# Minibinder mutants against an HxlR family regulator

The target was an HxlR family transcriptional regulator from Actinomycetes.

Target sequence: MRDPVRRAMEICPIEVGVAVAGGDWKMTTVSKLAPGPLRFGELQREVGPVSAKTLTRQLRALETDGVVIRTVYAEVPPRVTYELTEAGMALADIADQLGSWGKKYVGDPADSELRSG

Starting binder sequence: PLARIEDIRRRIIQLIREFAREEEEEEEGEGGGEEEEEREEDIEDFIIILSDFLDELYEALQA

A model of the two together, with the target as the first chain:
């Protein structure tokens, strides 16, 4: 677990979630790994226009925070896959809910019931 | 098959360029222990990712 994540609890438990998930491409990466393990190239293609350097840095942070497991297969040449931990799967469920909220938030202008809620 | 091979090739070249560019920009003196460990992790990641791309390329060439 990275120090910024550990220290975020001193402020509020919500800040722990922000520290873990709030980096560039992190929540998208978690979402794309939810169906199962992916190789680096497969994951990069799923996430979108992310550079390899940025993606590997985010994956290293997610691995350090216990969200992702990297598996290196000792072959010639070596092969690597990434998959979610149990904590990562829980975070993926949150990502789904956040996506549902976001879709409703921007995609529901006509049927607001006057937005009194 | 050729589109997949070309895609993998382009990603390999981009990966190499990104890491080569970072190395050229590092001209500072020796002595930073924590920064040296971070650099070693980046190099290890580069090697593994490059190897994985090469394995994908081998698979594509055999198909």
């Amino acid at each position: 677990m990275r120090d910024p994540v550990r220290r975020a609890m001193e402020i509020c438990p919500i800040e722990v979630g922000v520290a873990v998930a709030g980096g560039d491409w992190k929540m998208t990466t978690v979402s794309k790994l939810a169906p199962g393990p992916l190789r680096f190239g497969e994951l990069q293609r799923e996430v979108g226009p992310v550079s390899a350097k940025t993606l590997t840095r985010q994956l290293r942070a997610l691995e350090t925070d216990g969200v992702v497991i990297r598996t290196v297969y000792a072959e010639v040449p070596p092969r690597v896959t990434y998959e979610l931990t149990e904590a990562g799967m829980a975070l993926a469920d949150i990502a789904d809910q956040l996506g549902s909220w976001g879709k409703k938030y921007v995609g529901d202008p006509a049927d607001s019931e006057l937005r009194s809620g | 098959p050729l589109a997949r091979i070309e895609d993998i090739r382009r990603r390999i070249i981009q990966l190499i360029r990104e890491f080569a560019r970072e190395e050229e920009e590092e001209e500072e003196g020796e002595g930073g222990g924590e920064e040296e460990e971070e650099r070693e992790e980046d190099i290890e990641d580069f090697i593994i990712i490059l190897s994985d791309f090469l394995d994908e390329l081998y698979e594509a060439l055999q198909a």

All structures were predicted, and every binding outcome was computed from them rather than measured.

## Phenylalanine 53 to leucine and glutamate 59 to valine

In silico, this mutant's affinity declined relative to its parent, the starting design, which was retained. In the binder's second helix, Phe53 had packed against target Phe40 and Gly41, and Glu59 had formed a salt bridge with target Arg39. The mutant could not be placed reliably, but a smaller nonpolar surface or the lost charge may have contributed.

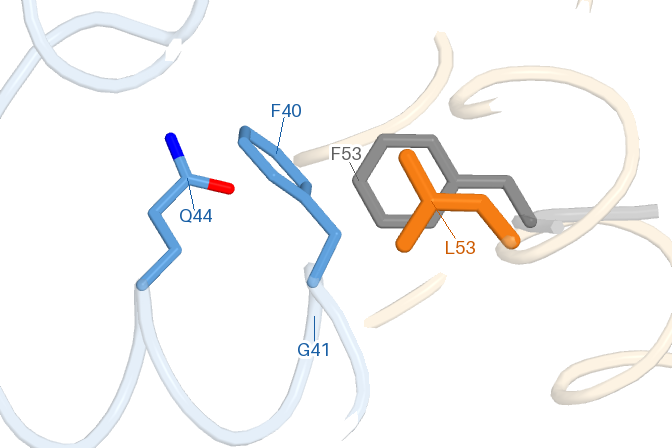
Phenylalanine 53 to leucine beside target Phe40, Gly41 and Gln44, with the old side chain gray, the new one orange and target residues blue. Only one of the repeated predictions is pictured each time, with dashes for its possible hydrogen bonds; only those that persist from model to model count as bonds in the text.

## Glutamate 22 to tryptophan and glutamate 56 to tyrosine

For this pair, the model expected binding to fall sharply. Binder Glu22, in the first helix, had paired with target Lys53, and binder Glu56, in the second, with target Arg45. Neutral aromatic rings cannot replace salt bridges, although the new contacts remained uncertain.

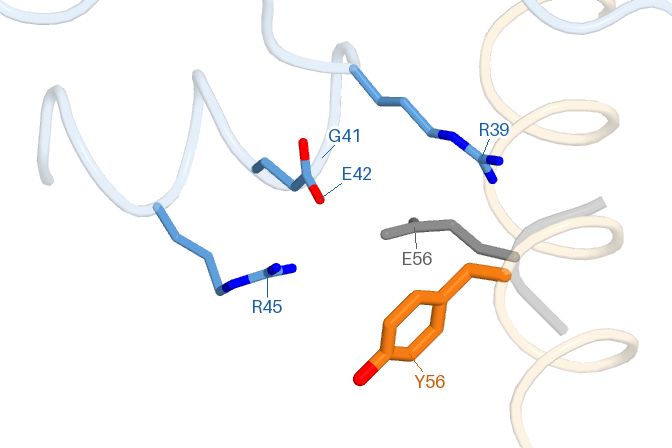
Glutamate 56 to tyrosine near target Arg39, Glu42 and Arg45.

## Aspartate 52 to asparagine and leucine 54 to methionine

With these mutations, the binder appeared to bind much less tightly in the model, which found no reliable pose. Binder Asp52 had formed a salt bridge with target Arg39 and hydrogen-bonded to the target Val80 backbone, whereas binder Leu54 only grazed target Pro77. Asparagine keeps aspartate's shape without its charge, making that the likelier cause.

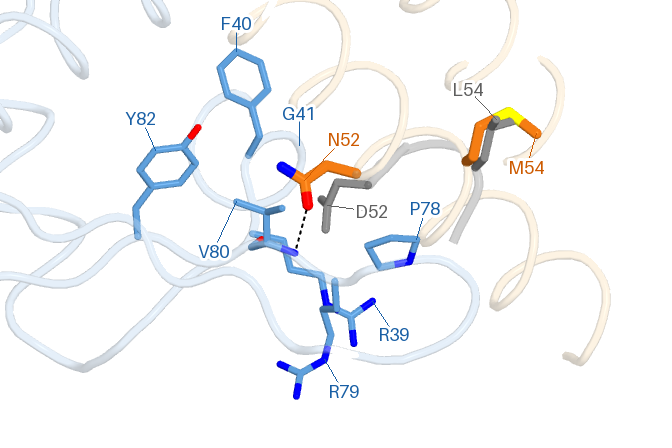
Aspartate 52 to asparagine and leucine 54 to methionine near target Arg39, Pro78 and Val80.

## Glutamate 18 to arginine, aspartate 42 to histidine and isoleucine 48 to methionine

Computed affinity dropped far below the parent's. Binder Glu18 had contacted target Ser51 and the Lys53 backbone, binder Asp42 had bridged target Arg57 and Arg60, and binder Ile48 had rested on target Val72 and Val80. The mutant's placement was uncertain, but losing acids beside such basic residues plausibly hurt.

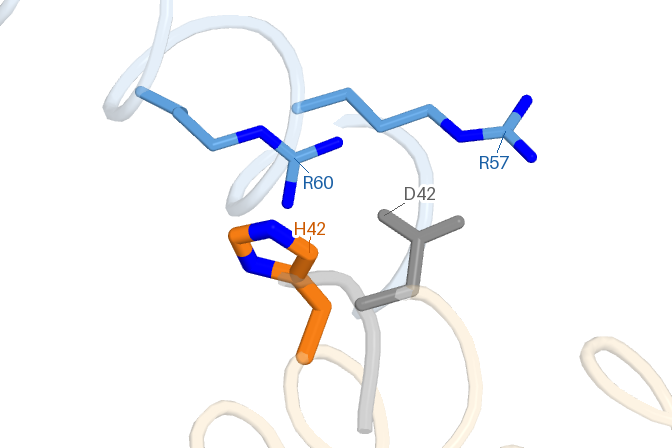
Aspartate 42 to histidine near target Arg57 and Arg60, overlaid on the parent's pose.

## Glutamate 22 to glutamine and isoleucine 48 to serine

Binding was predicted to fall, and no dependable complex emerged. Glutamine removed the charge that had paired with target Lys53, while serine was probably too small and polar to cover target Val72 and Val80.

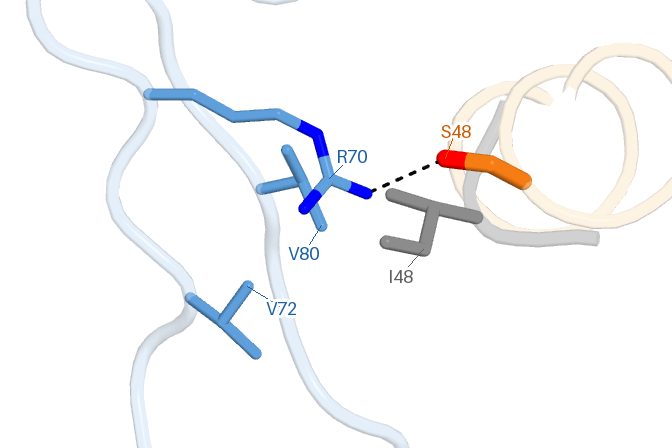
Isoleucine 48 to serine near target Arg70, Val72 and Val80.

## Isoleucine 48 to methionine and glutamate 59 to arginine

This mutant appeared to bind less tightly in silico, with its position unresolved. Flexible methionine replaced a branched side chain on the target's valines, and arginine put a positive charge where the binder had paired with target Arg39. Either could have been responsible.

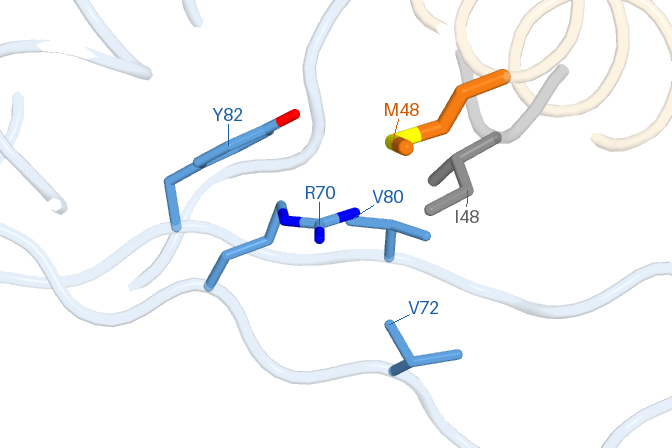
Isoleucine 48 to methionine near target Val72, Val80 and Tyr82.

## Leucine 15 to isoleucine and glutamate 59 to lysine

Modelled affinity declined steeply, leaving the starting design as parent. Binder Leu15, in the first helix, had only brushed target Ala52. No credible pose was obtained, but this loss, like those with valine and arginine, suggested that binder position 59 needed an acid opposite target Arg39.

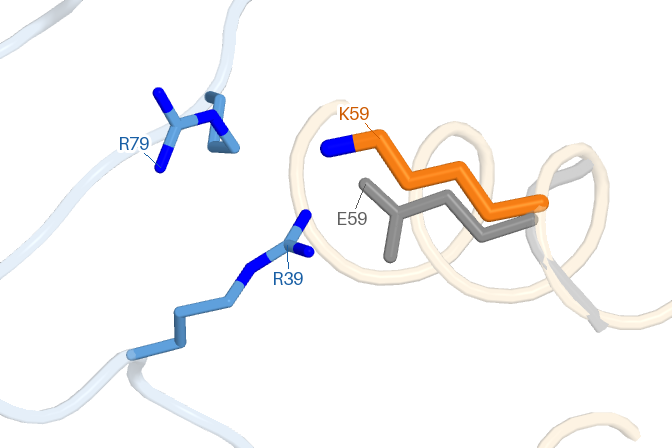
Glutamate 59 to lysine near target Arg39 and Arg79, overlaid on the parent's pose.

## Glutamate 26 to arginine and aspartate 55 to serine

The model expected binding to rise, and this mutant became the parent. Binder Asp55 had paired with target Arg39 but also lay near target Glu75. Ser55 hydrogen-bonded to that arginine and packed on target Pro77, probably relieving repulsion from the glutamate. Binder position 26, in the loop, made no persistent target contact before or after, though its contribution could not be excluded.

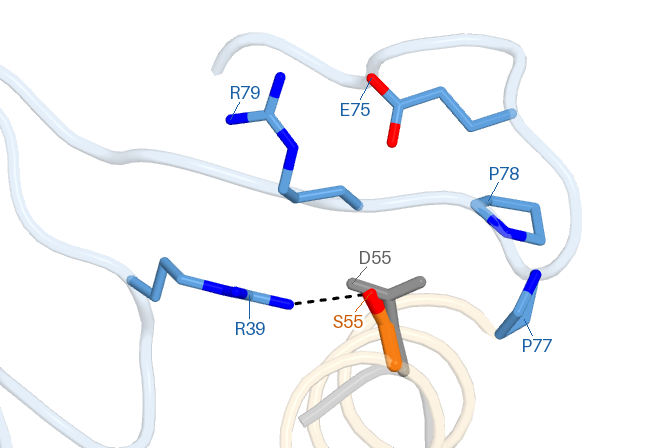
Aspartate 55 to serine near target Arg39, Glu75 and Pro77.

## Leucine 15 to asparagine and isoleucine 49 to valine

This pair appeared to tighten binding in the model and was carried forward. Binder Asn15 hydrogen-bonded to target Gln44, suggesting that an amide suited this spot better than leucine. Binder Val49, in the second helix, kept isoleucine's contact with target Phe40 but lost that with target Thr56. Binder Glu23 took over the salt bridge to target Lys53 from binder Glu22, which gained a hydrogen bond to target Ser51.

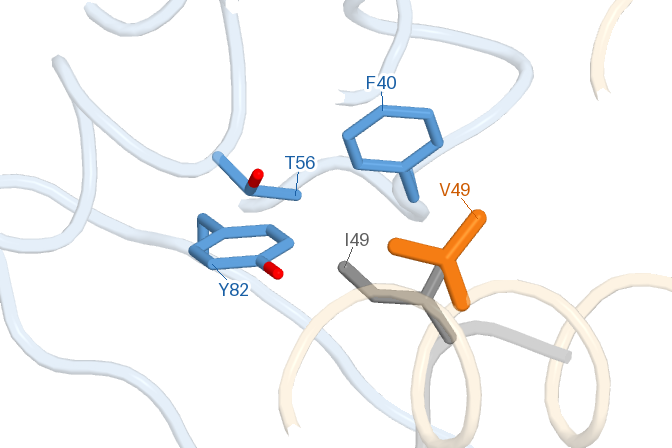
Isoleucine 49 to valine near target Phe40, Thr56 and Tyr82.

## Glutamate 6 to arginine, glutamate 41 to glutamine and isoleucine 48 to leucine

In silico, affinity improved over the parent, and all three mutations were kept. Binder Leu48 covered target Val72 and Val80, where isoleucine had by then reached only Val80. Binder Gln41, in the second helix, exchanged a salt bridge with target Arg60 for a hydrogen bond. Position 6, in the binder's first helix, had no lasting contact either way. Fuller packing may have helped, but no mutation was isolated.

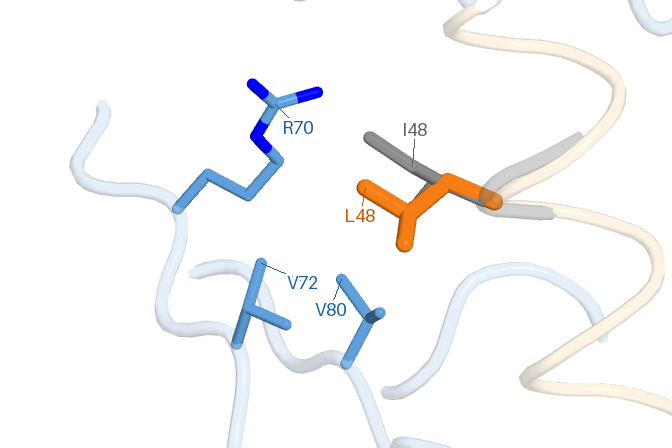
Isoleucine 48 to leucine near target Arg70, Val72 and Val80.

## Glutamine 41 to glutamate and aspartate 52 to serine

For this mutant, the model expected binding to fall. Binder Glu41 packed on target Arg60 without glutamine's hydrogen bonds or a restored salt bridge. Binder Ser52 hydrogen-bonded to the target Phe40 backbone, which apparently did not compensate for losing aspartate's hold on target Arg39 and Val80.

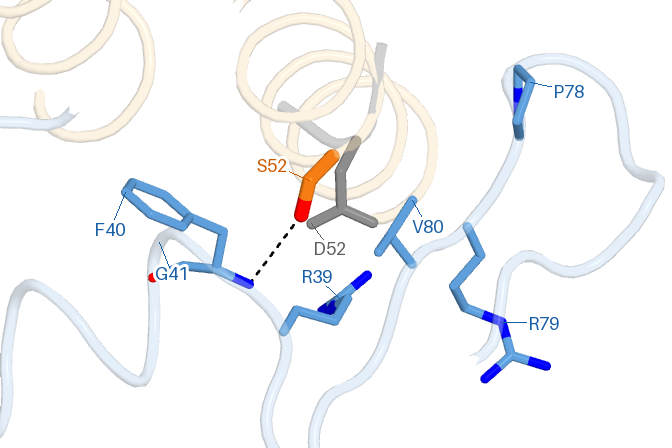
Aspartate 52 to serine near target Arg39, Phe40 and Val80.

## Glutamine 41 to leucine, leucine 54 to lysine and serine 55 to asparagine

With these mutations, predicted binding was much weaker. Binder Leu41 touched target Arg60 but lost the hydrogen bonds, and binder Lys54 packed on target Pro77 as leucine had. Binder Asn55 bonded to the backbone of target Pro77 and Pro78 instead of Arg39. Losing polar contacts to the arginines may have outweighed those gains.

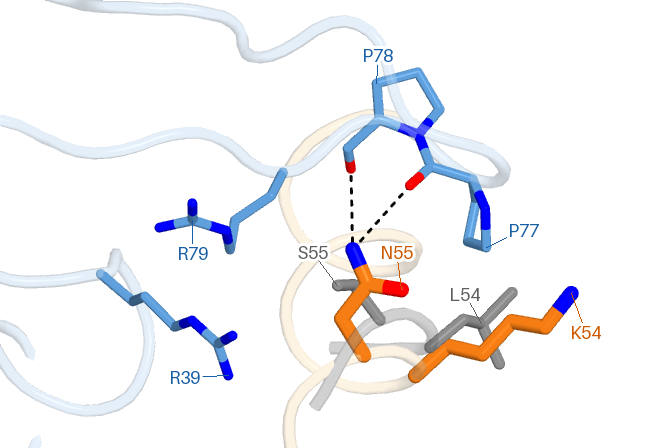
Serine 55 to asparagine and leucine 54 to lysine near target Arg39, Pro77 and Pro78.

## Aspartate 52 to tyrosine and glutamate 56 to aspartate

Computed affinity fell well below the parent's. Binder Tyr52 packed on target Phe40 and Val80 and hydrogen-bonded to target Tyr82, but lost aspartate's salt bridge and backbone bond. Binder Asp56 paired with target Arg39, on which glutamate had only packed. That pairing seemed insufficient, and the binder's first helix also lost contacts with target Ser51 and Lys53.

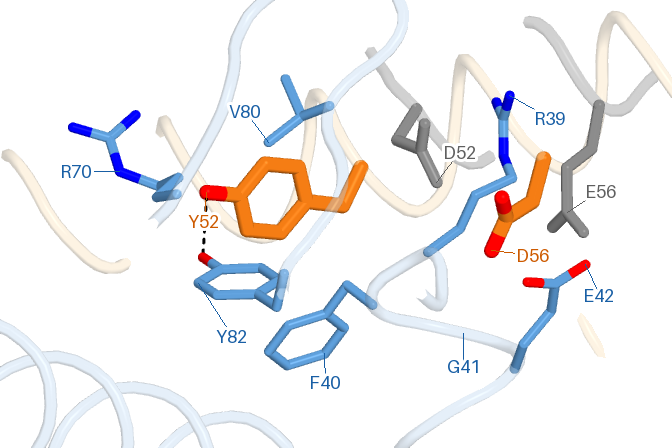
Aspartate 52 to tyrosine and glutamate 56 to aspartate near target Arg39, Phe40 and Tyr82.

## Aspartate 52 to phenylalanine and serine 55 to asparagine

The model expected a large fall in binding and could not settle on a pose. Both original side chains had engaged target Arg39. Phenylalanine offers neither charge nor hydrogen bonding, and the result again suggested that binder position 52 needed its small acid.

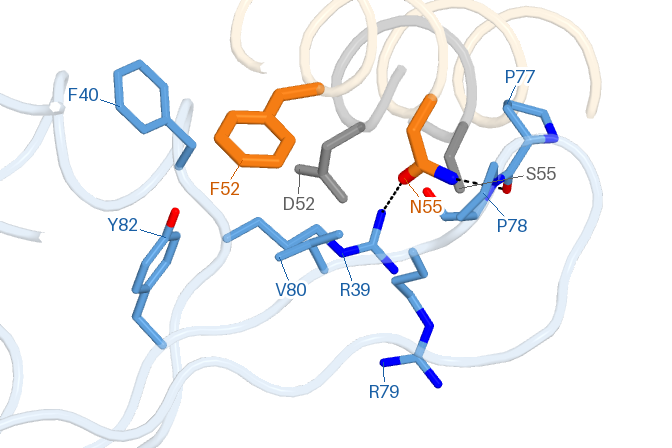
Aspartate 52 to phenylalanine and serine 55 to asparagine near target Arg39, Arg79 and Val80.

## Aspartate 45 to tyrosine and phenylalanine 53 to aspartate

This mutant appeared to bind far less tightly in silico. Binder Asp45, in the second helix, had bridged target Arg60 and Arg70. Tyrosine packed against both and hydrogen-bonded to target Glu63, but could not complement their charge. Binder Asp53 lost phenylalanine's packing on target Phe40 and Gly41, a surface probably ill suited to an acid.

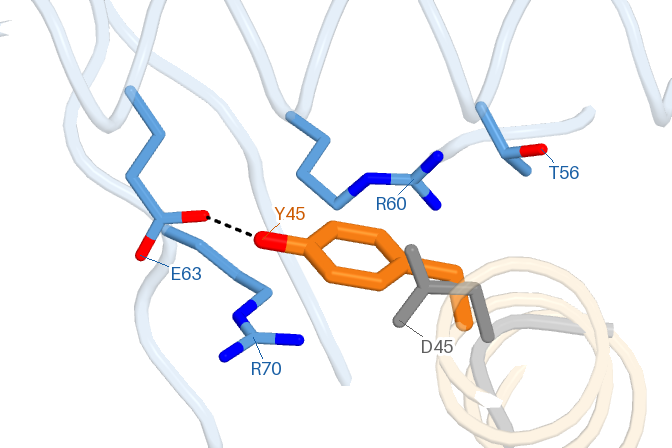
Aspartate 45 to tyrosine near target Arg60, Glu63 and Arg70.

## Arginine 11 to aspartate and aspartate 45 to arginine

Modelled affinity declined sharply. In the binder's first helix, Asp11 replaced a like-charge contact with target Arg45 by a salt bridge, though binder Asp7 lost its own bridge there. The binder's new Arg45 faced target Arg60 with like charge, forfeiting aspartate's bridges to target Arg60 and Arg70, which was probably the greater cost.

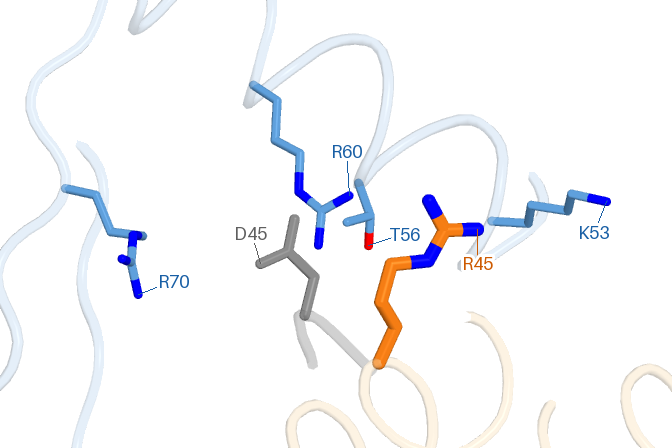
Aspartate 45 to arginine near target Thr56, Arg60 and Arg70.

## Aspartate 42 to glutamine and valine 49 to leucine

For this pair, binding was predicted to fall steeply. Binder Gln42 only skimmed target Lys53, whereas aspartate had bridged target Arg57 and Arg60. Binder Leu49 still packed on target Phe40. As with histidine at position 42, the missing charge was a plausible cause.

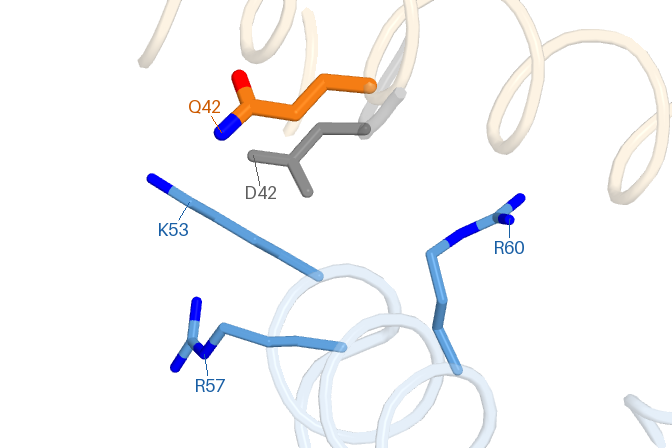
Aspartate 42 to glutamine near target Lys53, Arg57 and Arg60.

## Glutamate 18 to valine and glutamate 38 to isoleucine

With these mutations, the binder appeared much weaker in the model. Binder Glu38, in the second helix, had formed a salt bridge with target Arg57, which isoleucine scarcely reached. Binder Val18 lost glutamate's marginal contacts with target Ser51 and Ala52. Both mutations removed negative charge near a basic surface, which may explain the decline.

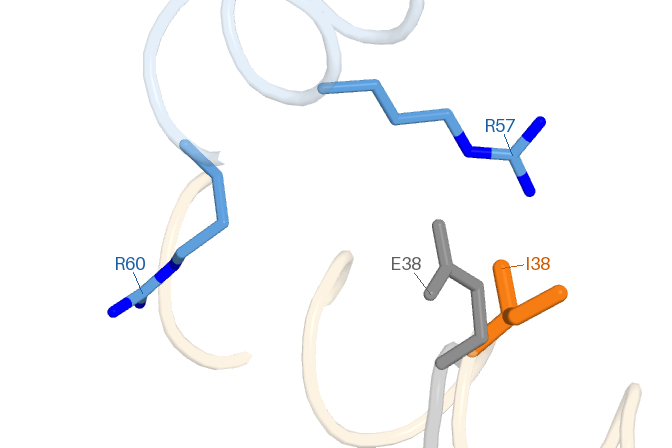
Glutamate 38 to isoleucine near target Arg57 and Arg60.

## Final design and interface preferences

The best design combined Arg6, Asn15, Arg26, Gln41, Leu48, Val49 and Ser55. It had a confidently modelled interface and was predicted to bind far better than the starting design.

Final binder sequence: PLARIRDIRRRIIQNIREFAREEEEREEGEGGGEEEEEREQDIEDFILVLSDFLSELYEALQA

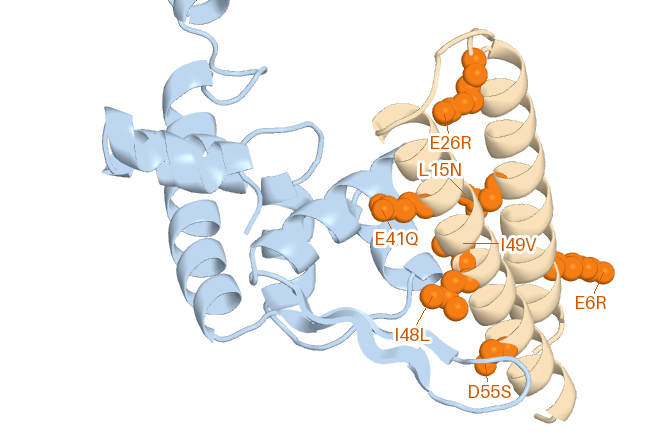
The final complex, with the target pale blue, the binder pale orange and side chains that differ from the start as orange spheres.

Because mutations were always combined, preferences at single positions remained inferences. The predictions favored acids along the binder's second helix, facing the target's arginines: Glu38 and Asp42 at target Arg57, Asp42 and Asp45 at target Arg60, Asp45 at target Arg70, and Asp52 and Glu59 at target Arg39. In the first helix, Asp7 paired with target Arg45, and Glu22 and Glu23 met target Lys53.

Nonpolar side chains were favored between these charged sites, with binder Leu48 on target Val72 and Val80, and binder Val49 and Phe53 on target Phe40. Neutral hydrogen-bonding groups suited binder position 15 (asparagine, to target Gln44), position 41 (glutamine, to target Arg60) and position 55 (serine, to target Arg39 near acidic Glu75).

The predictions disfavored neutralizing or reversing the binder's acids at positions 38, 42, 45, 52 and 59, even when an aromatic replacement added contacts. They also argued against serine or methionine at 48, leucine or aspartate at 53, and asparagine at 55.